The target is a lipoyl-binding domain-containing protein from Candidatus Hydrogenedentes.

Target sequence: MMTAFVEVLLPDVGGGDKADAAVVSFWPVAVGATLRAGDDLLEIVTDKASFVVPCPQAGVLREKRVEEDDRVRAGDVIAVIEVEI

Starting minibinder sequence: SRQIQINKSRAFFNYFLRVAFGYPATSPRLQEILDEFQRQLEAMSDEELDAFFARMKAFKRAFLQ

All structures and binding outcomes described here are computed predictions, not measurements.

Does F12L+Y15L+K60H make a better or a worse binder? A far worse one, by prediction, so the starting design remains the baseline. In that design, binder Phe12 and Tyr15 on helix 1 rest against target Phe26, and Tyr15 hydrogen-bonds to the backbone of target Pro28. Binder Lys60 on helix 3 engages target Ser25 and Glu68. The candidate cannot be placed reliably on the target. Losing two aromatic rings is a plausible cause, though no swap is isolated.

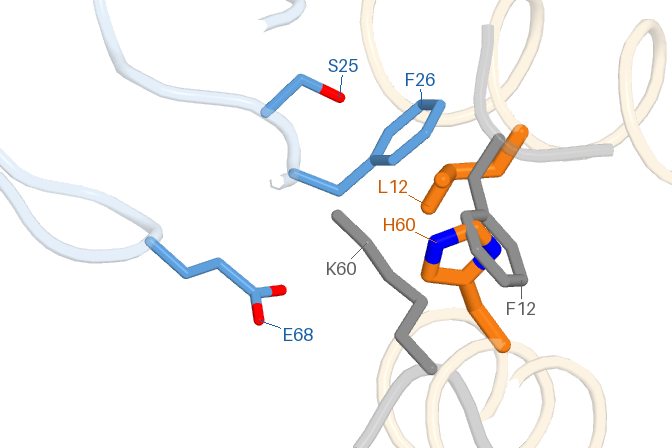
K60H and F12L near target Ser25, Phe26 and Glu68, with old side chains gray, new ones orange and target residues blue. Here and below, any dashes link polar atoms that lie close in one sampled model; the text counts only contacts that most of the models share.

After K8H+K57M, does the binder hold the target more or less avidly? Less avidly, the prediction suggests, and neither swap is kept. Binder Lys8 on helix 1 lies against target Ser25 and Val45 and forms salt bridges with Glu68 and Asp69. Binder Lys57 on helix 3 also pairs with Asp69. The new contacts are uncertain, but methionine cannot form that bridge, and histidine may fit poorly where a flexible chain lay.

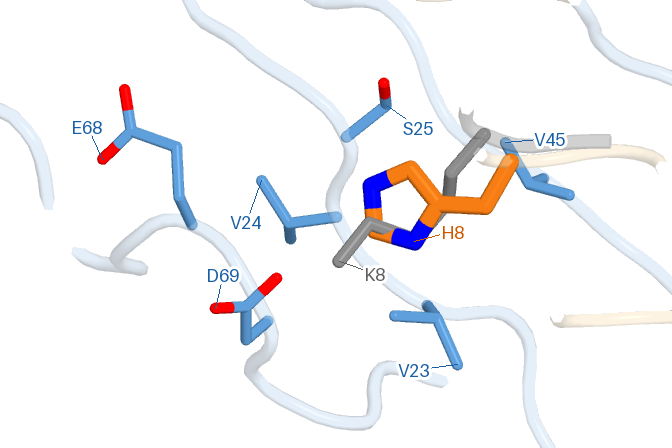
K8H beside target Ser25, Val45, Glu68 and Asp69.

What does K8R+F12L do to binding? It impairs predicted binding, so the baseline stands. Binder Arg8 keeps the bridge to target Asp69 and adds contacts with Val23 and the Val24 backbone, but loses Glu68. Binder Leu12 still meets target Phe26, while binder Lys60 loses its hydrogen bond to the target's Ser25 backbone. These losses, or the missing ring at position 12, may outweigh what arginine gains.

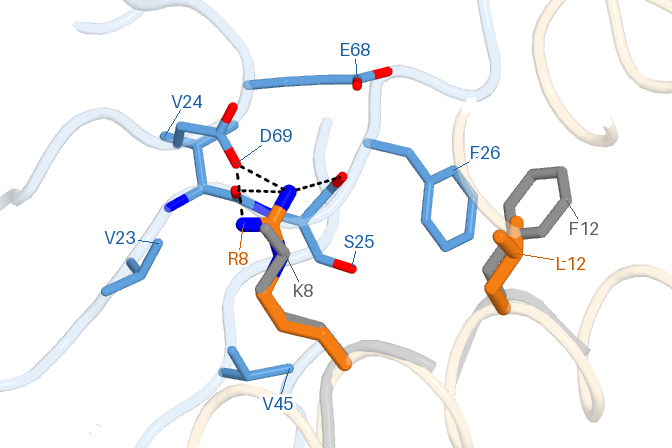
K8R and F12L with target Val23, Val24, Phe26, Glu68 and Asp69.

How would you characterise the impact of K8M+K60N+L64K on the bound state? The modelled complex is destabilised, and the candidate is set aside. Binder positions 8 and 60 give up their positive charges, while Leu64 on helix 3, which lies against target Phe26, becomes charged. Lysine may be a poor neighbour for that ring, but with three swaps and no dependable structure, the cause stays open.

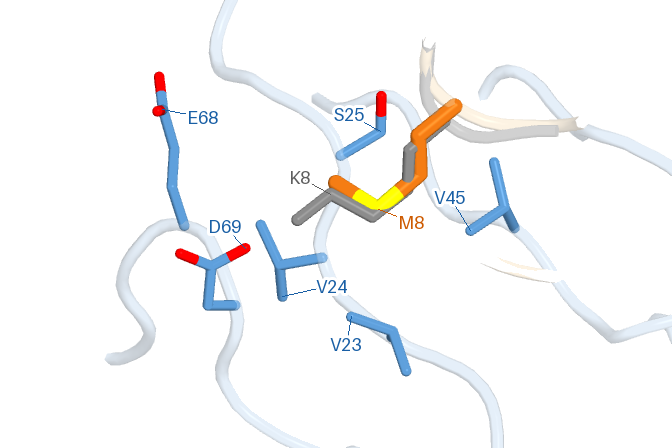
K8M among target Val23, Ser25, Val45, Glu68 and Asp69.

Would you judge the binder better or worse with A11L+L64G? Much worse, according to the prediction, so the baseline holds. Binder Ala11 on helix 1 only grazes the target around Ser25, Glu43 and Val45, and there may be too little room for leucine. Glycine at binder position 64 removes the side chain covering target Phe26 and tends to loosen a helix. No clear bound arrangement emerges to separate these explanations.

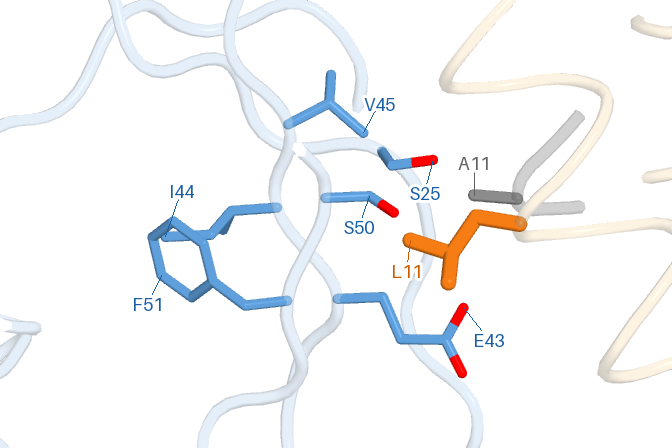
A11L facing target Ser25, Glu43, Val45 and Ser50.

With Q3H+N7Y+Y15I, is the target bound more or less tightly? Predicted binding is far looser, and the swaps are dropped. In the baseline, binder Gln3 touches target Asp47, and binder Asn7 hydrogen-bonds to the backbone of target Thr46 and Asp47. Further along helix 1, isoleucine lacks the ring and hydroxyl that Tyr15 offers target Phe26 and Pro28. That loss could matter, although the candidate's position is too uncertain to confirm it.

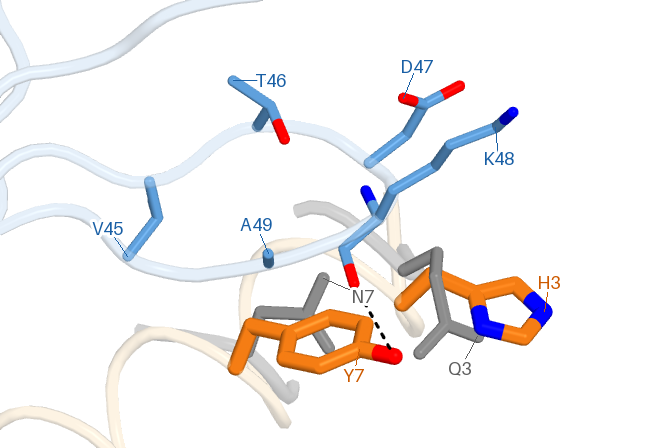
N7Y and Q3H alongside target Val45, Thr46, Asp47 and Lys48.

Can you explain what N7L+K8H does to binding? It severely impairs computed binding, leaving the baseline in place. These neighbouring binder positions both contact target Val45. Leucine's side chain cannot reproduce the hydrogen bonds of Asn7, and histidine lacks the long aliphatic stem of Lys8. Changing both may undo the grip on this stretch of the target, and no convincing complex is found.

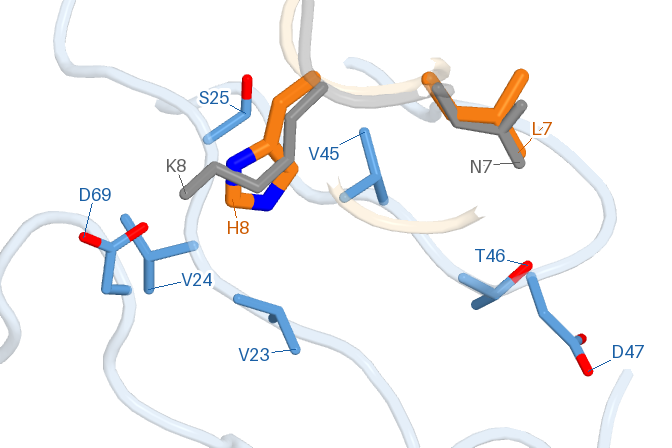
K8H and N7L near target Ser25, Val45, Thr46 and Asp47.

How does N7H+K60Y affect the bound state? It is strongly destabilised in the prediction, so neither swap carries forward. Binder Asn7 and Lys60 each hydrogen-bond to target backbone, at Thr46 and Asp47 and at Ser25 respectively. Such bonds depend on reach and direction, which the two new rings may fail to match. Where those rings would actually sit is unresolved.

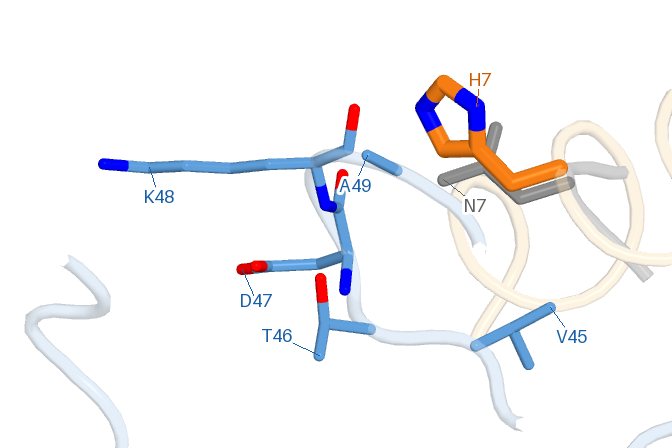
N7H beside target Val45, Thr46, Asp47 and Lys48.

Does F12N+K57G turn this into a better or a worse binder? A far worse predicted binder, with no settled placement, and the baseline is unchanged. Polar asparagine replaces the binder ring that meets target Phe26, while glycine removes the salt bridge to target Asp69 and may weaken helix 3. Either the lost hydrophobic packing or the lost charge pair could be responsible.

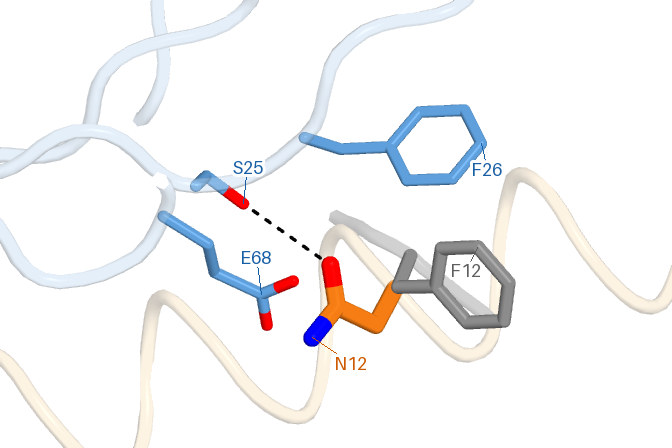
F12N with target Ser25, Phe26 and Glu68.

After Q5L+N7Y, is binding more or less avid? Apparently neither: predicted binding is about the same, and the baseline is retained. Binder position 5 is marginal as glutamine and makes no lasting contact as leucine. Binder Tyr7 gives up the backbone bonds to target Thr46 and Asp47, but forms one to Lys48 and lies across Val45, Asp47, Lys48 and Ala49. Elsewhere, binder Arg18 gains a bridge to target Asp40 as binder Lys8 loses its bridge to Glu68. The gains and losses seem to balance.

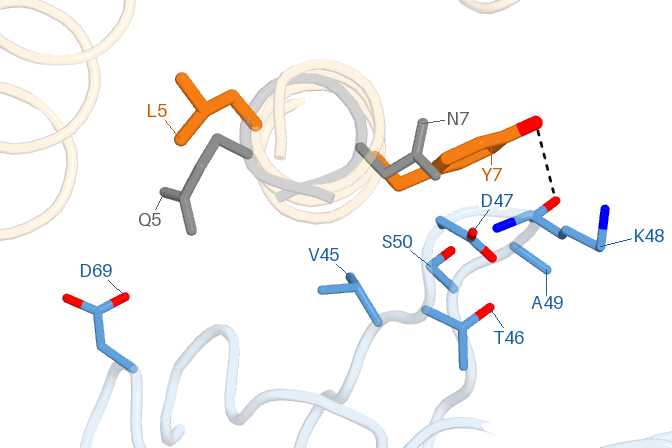
N7Y and Q5L with target Val45, Asp47, Lys48, Ala49 and Asp69.

What happens to binding with Q3A+K8E+A11V? It is greatly impaired in the model, and the candidate is discarded. Binder Ala3 offers less surface to target Asp47, Glu8 brings negative charge toward target Glu68 and Asp69, and Val11 adds branched bulk that helices accommodate poorly. Charge repulsion is a reasonable suspect, though there is no trustworthy structure to check it against.

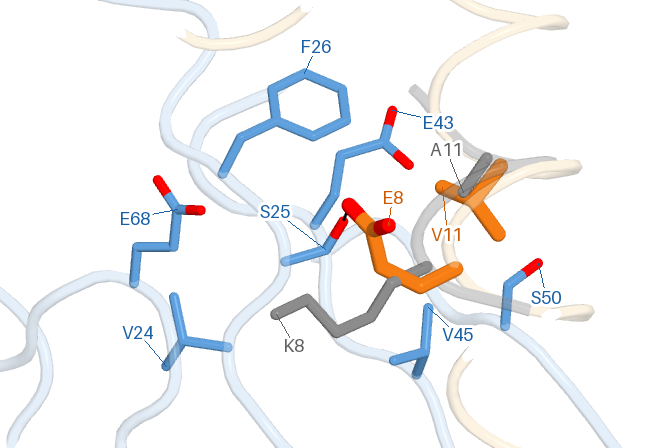
K8E and A11V near target Ser25, Glu43, Val45 and Glu68.

What is the impact of K8L+Y15W+K57I on the bound state? It is predicted to be less stable, so the baseline stays. Tryptophan enlarges the binder's ring at position 15 and removes its hydroxyl beside target Pro28. Binder Ile57 cannot pair with target Asp69, and branched Leu8 may lie differently against target Val45. The new contacts cannot be established, but extra hydrophobicity alone seems insufficient.

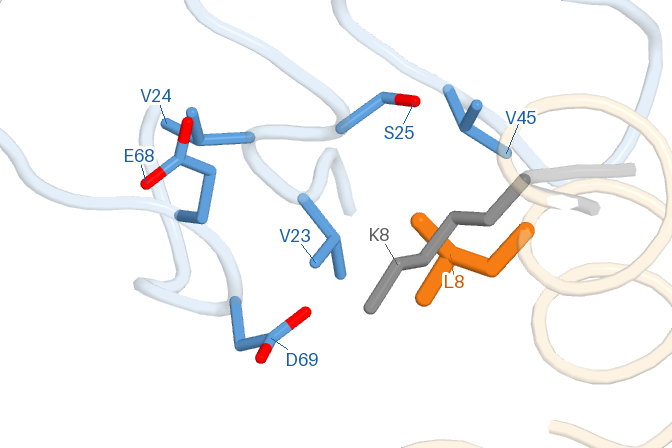
K8L among target Val23, Ser25, Val45 and Asp69.

Is the binder better or worse for K57V+L64E? Far worse, as modelled, and both swaps are left behind. Helix 3 loses the lysine that pairs with target Asp69 and gains a carboxylate where leucine covered target Phe26. The candidate finds no definite seat, perhaps because a more negative helix suits neither that ring nor the acidic residues nearby.

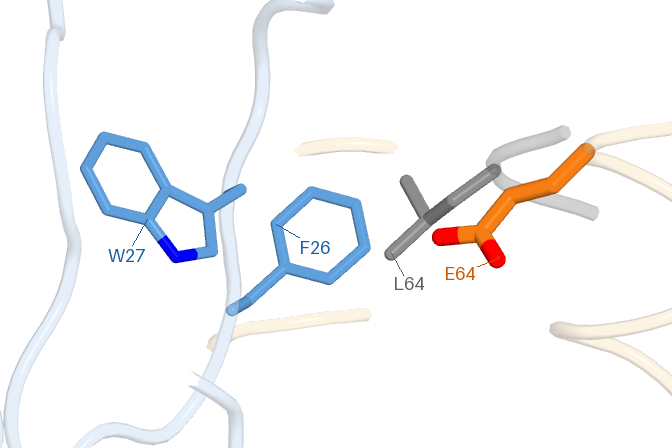
L64E next to target Phe26 and Trp27.

Following Q5K+A58E+K60Q, does the binder engage the target more or less avidly? More avidly, the prediction indicates, and this candidate becomes the baseline. Binder Lys5 and Glu58 make no persistent target contact, and Gln60 only brushes target Ser25, Phe26 and Glu68, giving up lysine's hydrogen bond and salt bridge. The gains lie elsewhere: binder Ile4 reaches target Val45, binder Arg18 pairs with Asp40, and binder Lys57 picks up Glu68 as Lys8 releases it. The interface may be settling differently, but no single swap can take the credit.

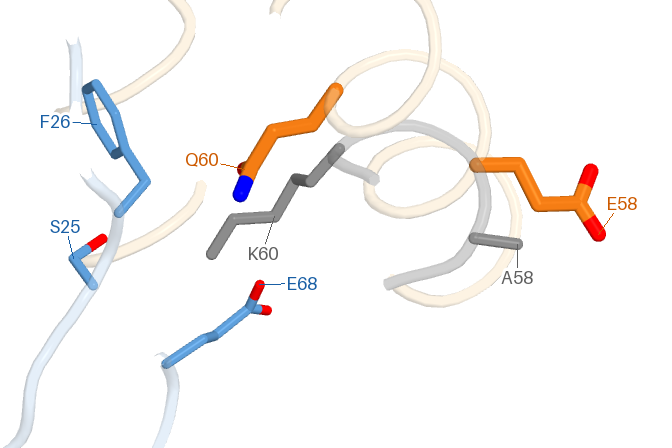
K60Q and A58E with target Ser25, Phe26 and Glu68.

What does R18H+Q60D do to the binding of this baseline? It sharply impairs predicted binding and is not adopted. Histidine, shorter and mostly neutral, is unlikely to keep the bridge from binder Arg18 on helix 1 to target Asp40. Binder Asp60 would place a negative charge near target Glu68. Repulsion there could contribute, although the bound geometry is undetermined.

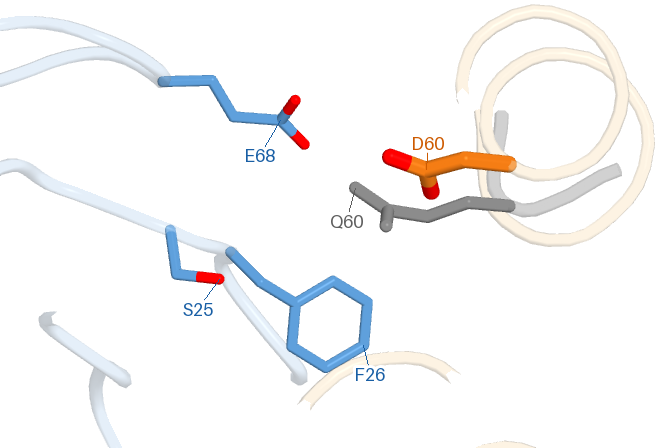
Q60D beside target Ser25, Phe26 and Glu68.

How would you describe the effect of K8M+Q38E on the bound state? The computed complex is greatly stabilised, making this the new baseline. Binder Met8 surrenders the bridge to target Asp69 but keeps Ser25 and Val45 and adds Val23. Binder Ala11 now meets target Glu43, and binder Gln60 hydrogen-bonds to Glu68 and the Ser25 backbone, although Arg18 loses its bridge to target Asp40.

Binder position 38, on helix 2, has no stable target contact before or after. A flexible, nonpolar methionine against two valines is therefore the likelier explanation, though it is not isolated. The same swap fared worse alongside K60N+L64K, so its setting appears to matter.

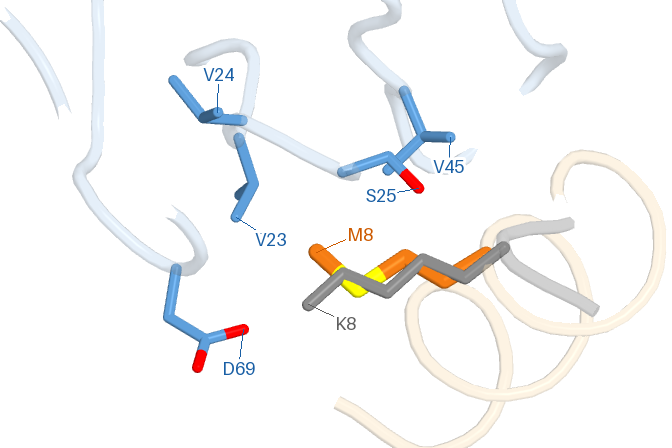
K8M with target Val23, Val24, Ser25, Val45 and Asp69.

Does R18E+K57A give a better or a worse binder? A much worse one is predicted, and the baseline is kept. Binder Arg18 now only skims target Asp40, but glutamate there would set like charges together. Alanine removes the bridges from binder Lys57 to both Glu68 and Asp69 of the target. No reliable complex results, plausibly because both swaps reduce attraction to an acidic surface.

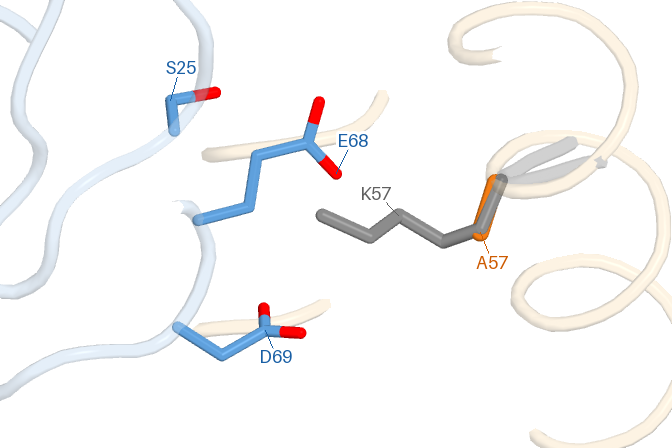
K57A near target Ser25, Glu68 and Asp69, with the candidate overlaid on the baseline's pose.

After M8G+R29S+Q60K, is the target held more or less firmly? Far less firmly, by prediction, so the swaps are rejected. Glycine strips away the binder's packing against target Val23, Ser25 and Val45 and may loosen helix 1. Binder Arg29 on helix 2 has no regular target contact, and lysine, though it displaces the hydrogen-bonding Gln60, was accommodated in the starting design. That points tentatively to M8G, without a credible structure to confirm it.

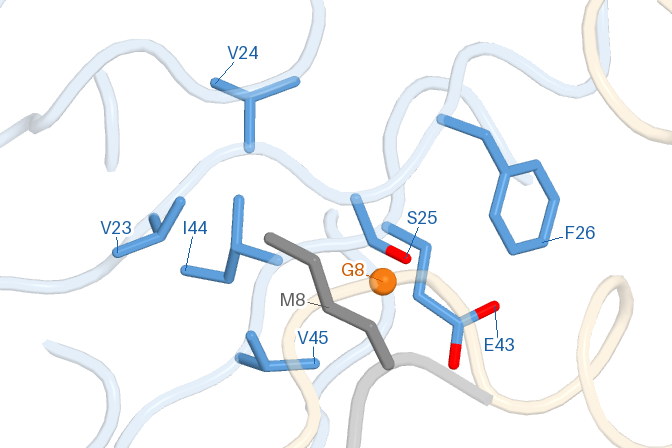
M8G near target Val23, Ser25 and Val45, with the candidate superimposed on the baseline's pose.

The best design overall carries Q5K+K8M+Q38E+A58E+K60Q. It is predicted to bind far better than the starting design, with a confidently modelled interface.

Final sequence: SRQIKINMSRAFFNYFLRVAFGYPATSPRLQEILDEFERQLEAMSDEELDAFFARMKEFQRAFLQ

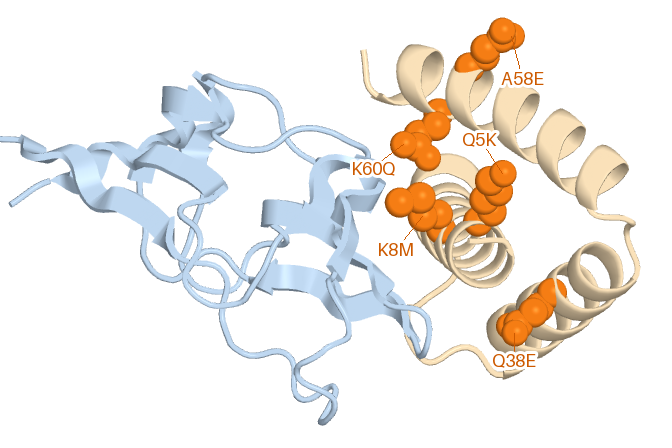
The whole final complex, with the target pale blue, the binder pale orange and side chains that differ from the start as orange spheres.

The predictions favour a binder that meets this target with helices 1 and 3. On helix 1, they favour nonpolar Ile4 and Met8 against target Val23 and Val45, Gln3 beside target Asp47, and a small Ala11 against target Glu43. Position 7 suits a side chain that can hydrogen-bond to target backbone: asparagine serves, and tyrosine is comparable in one pairing. Binder Phe12 and Tyr15 supply aromatic packing on target Phe26, with Tyr15 also bonding to the Pro28 backbone.

On helix 3, they favour hydrophobic Leu64 against that same Phe26, positive Lys57 and Arg61 opposite target Glu68 and Asp69, and neutral, polar Gln60 beside target Ser25 and Glu68.

They disfavour candidates that put acids at binder positions 8, 18, 60 or 64, introduce glycine at contact sites, enlarge Ala11, or replace Phe12, Tyr15 or Lys57. Because every candidate combines swaps, these preferences for individual positions remain inferences.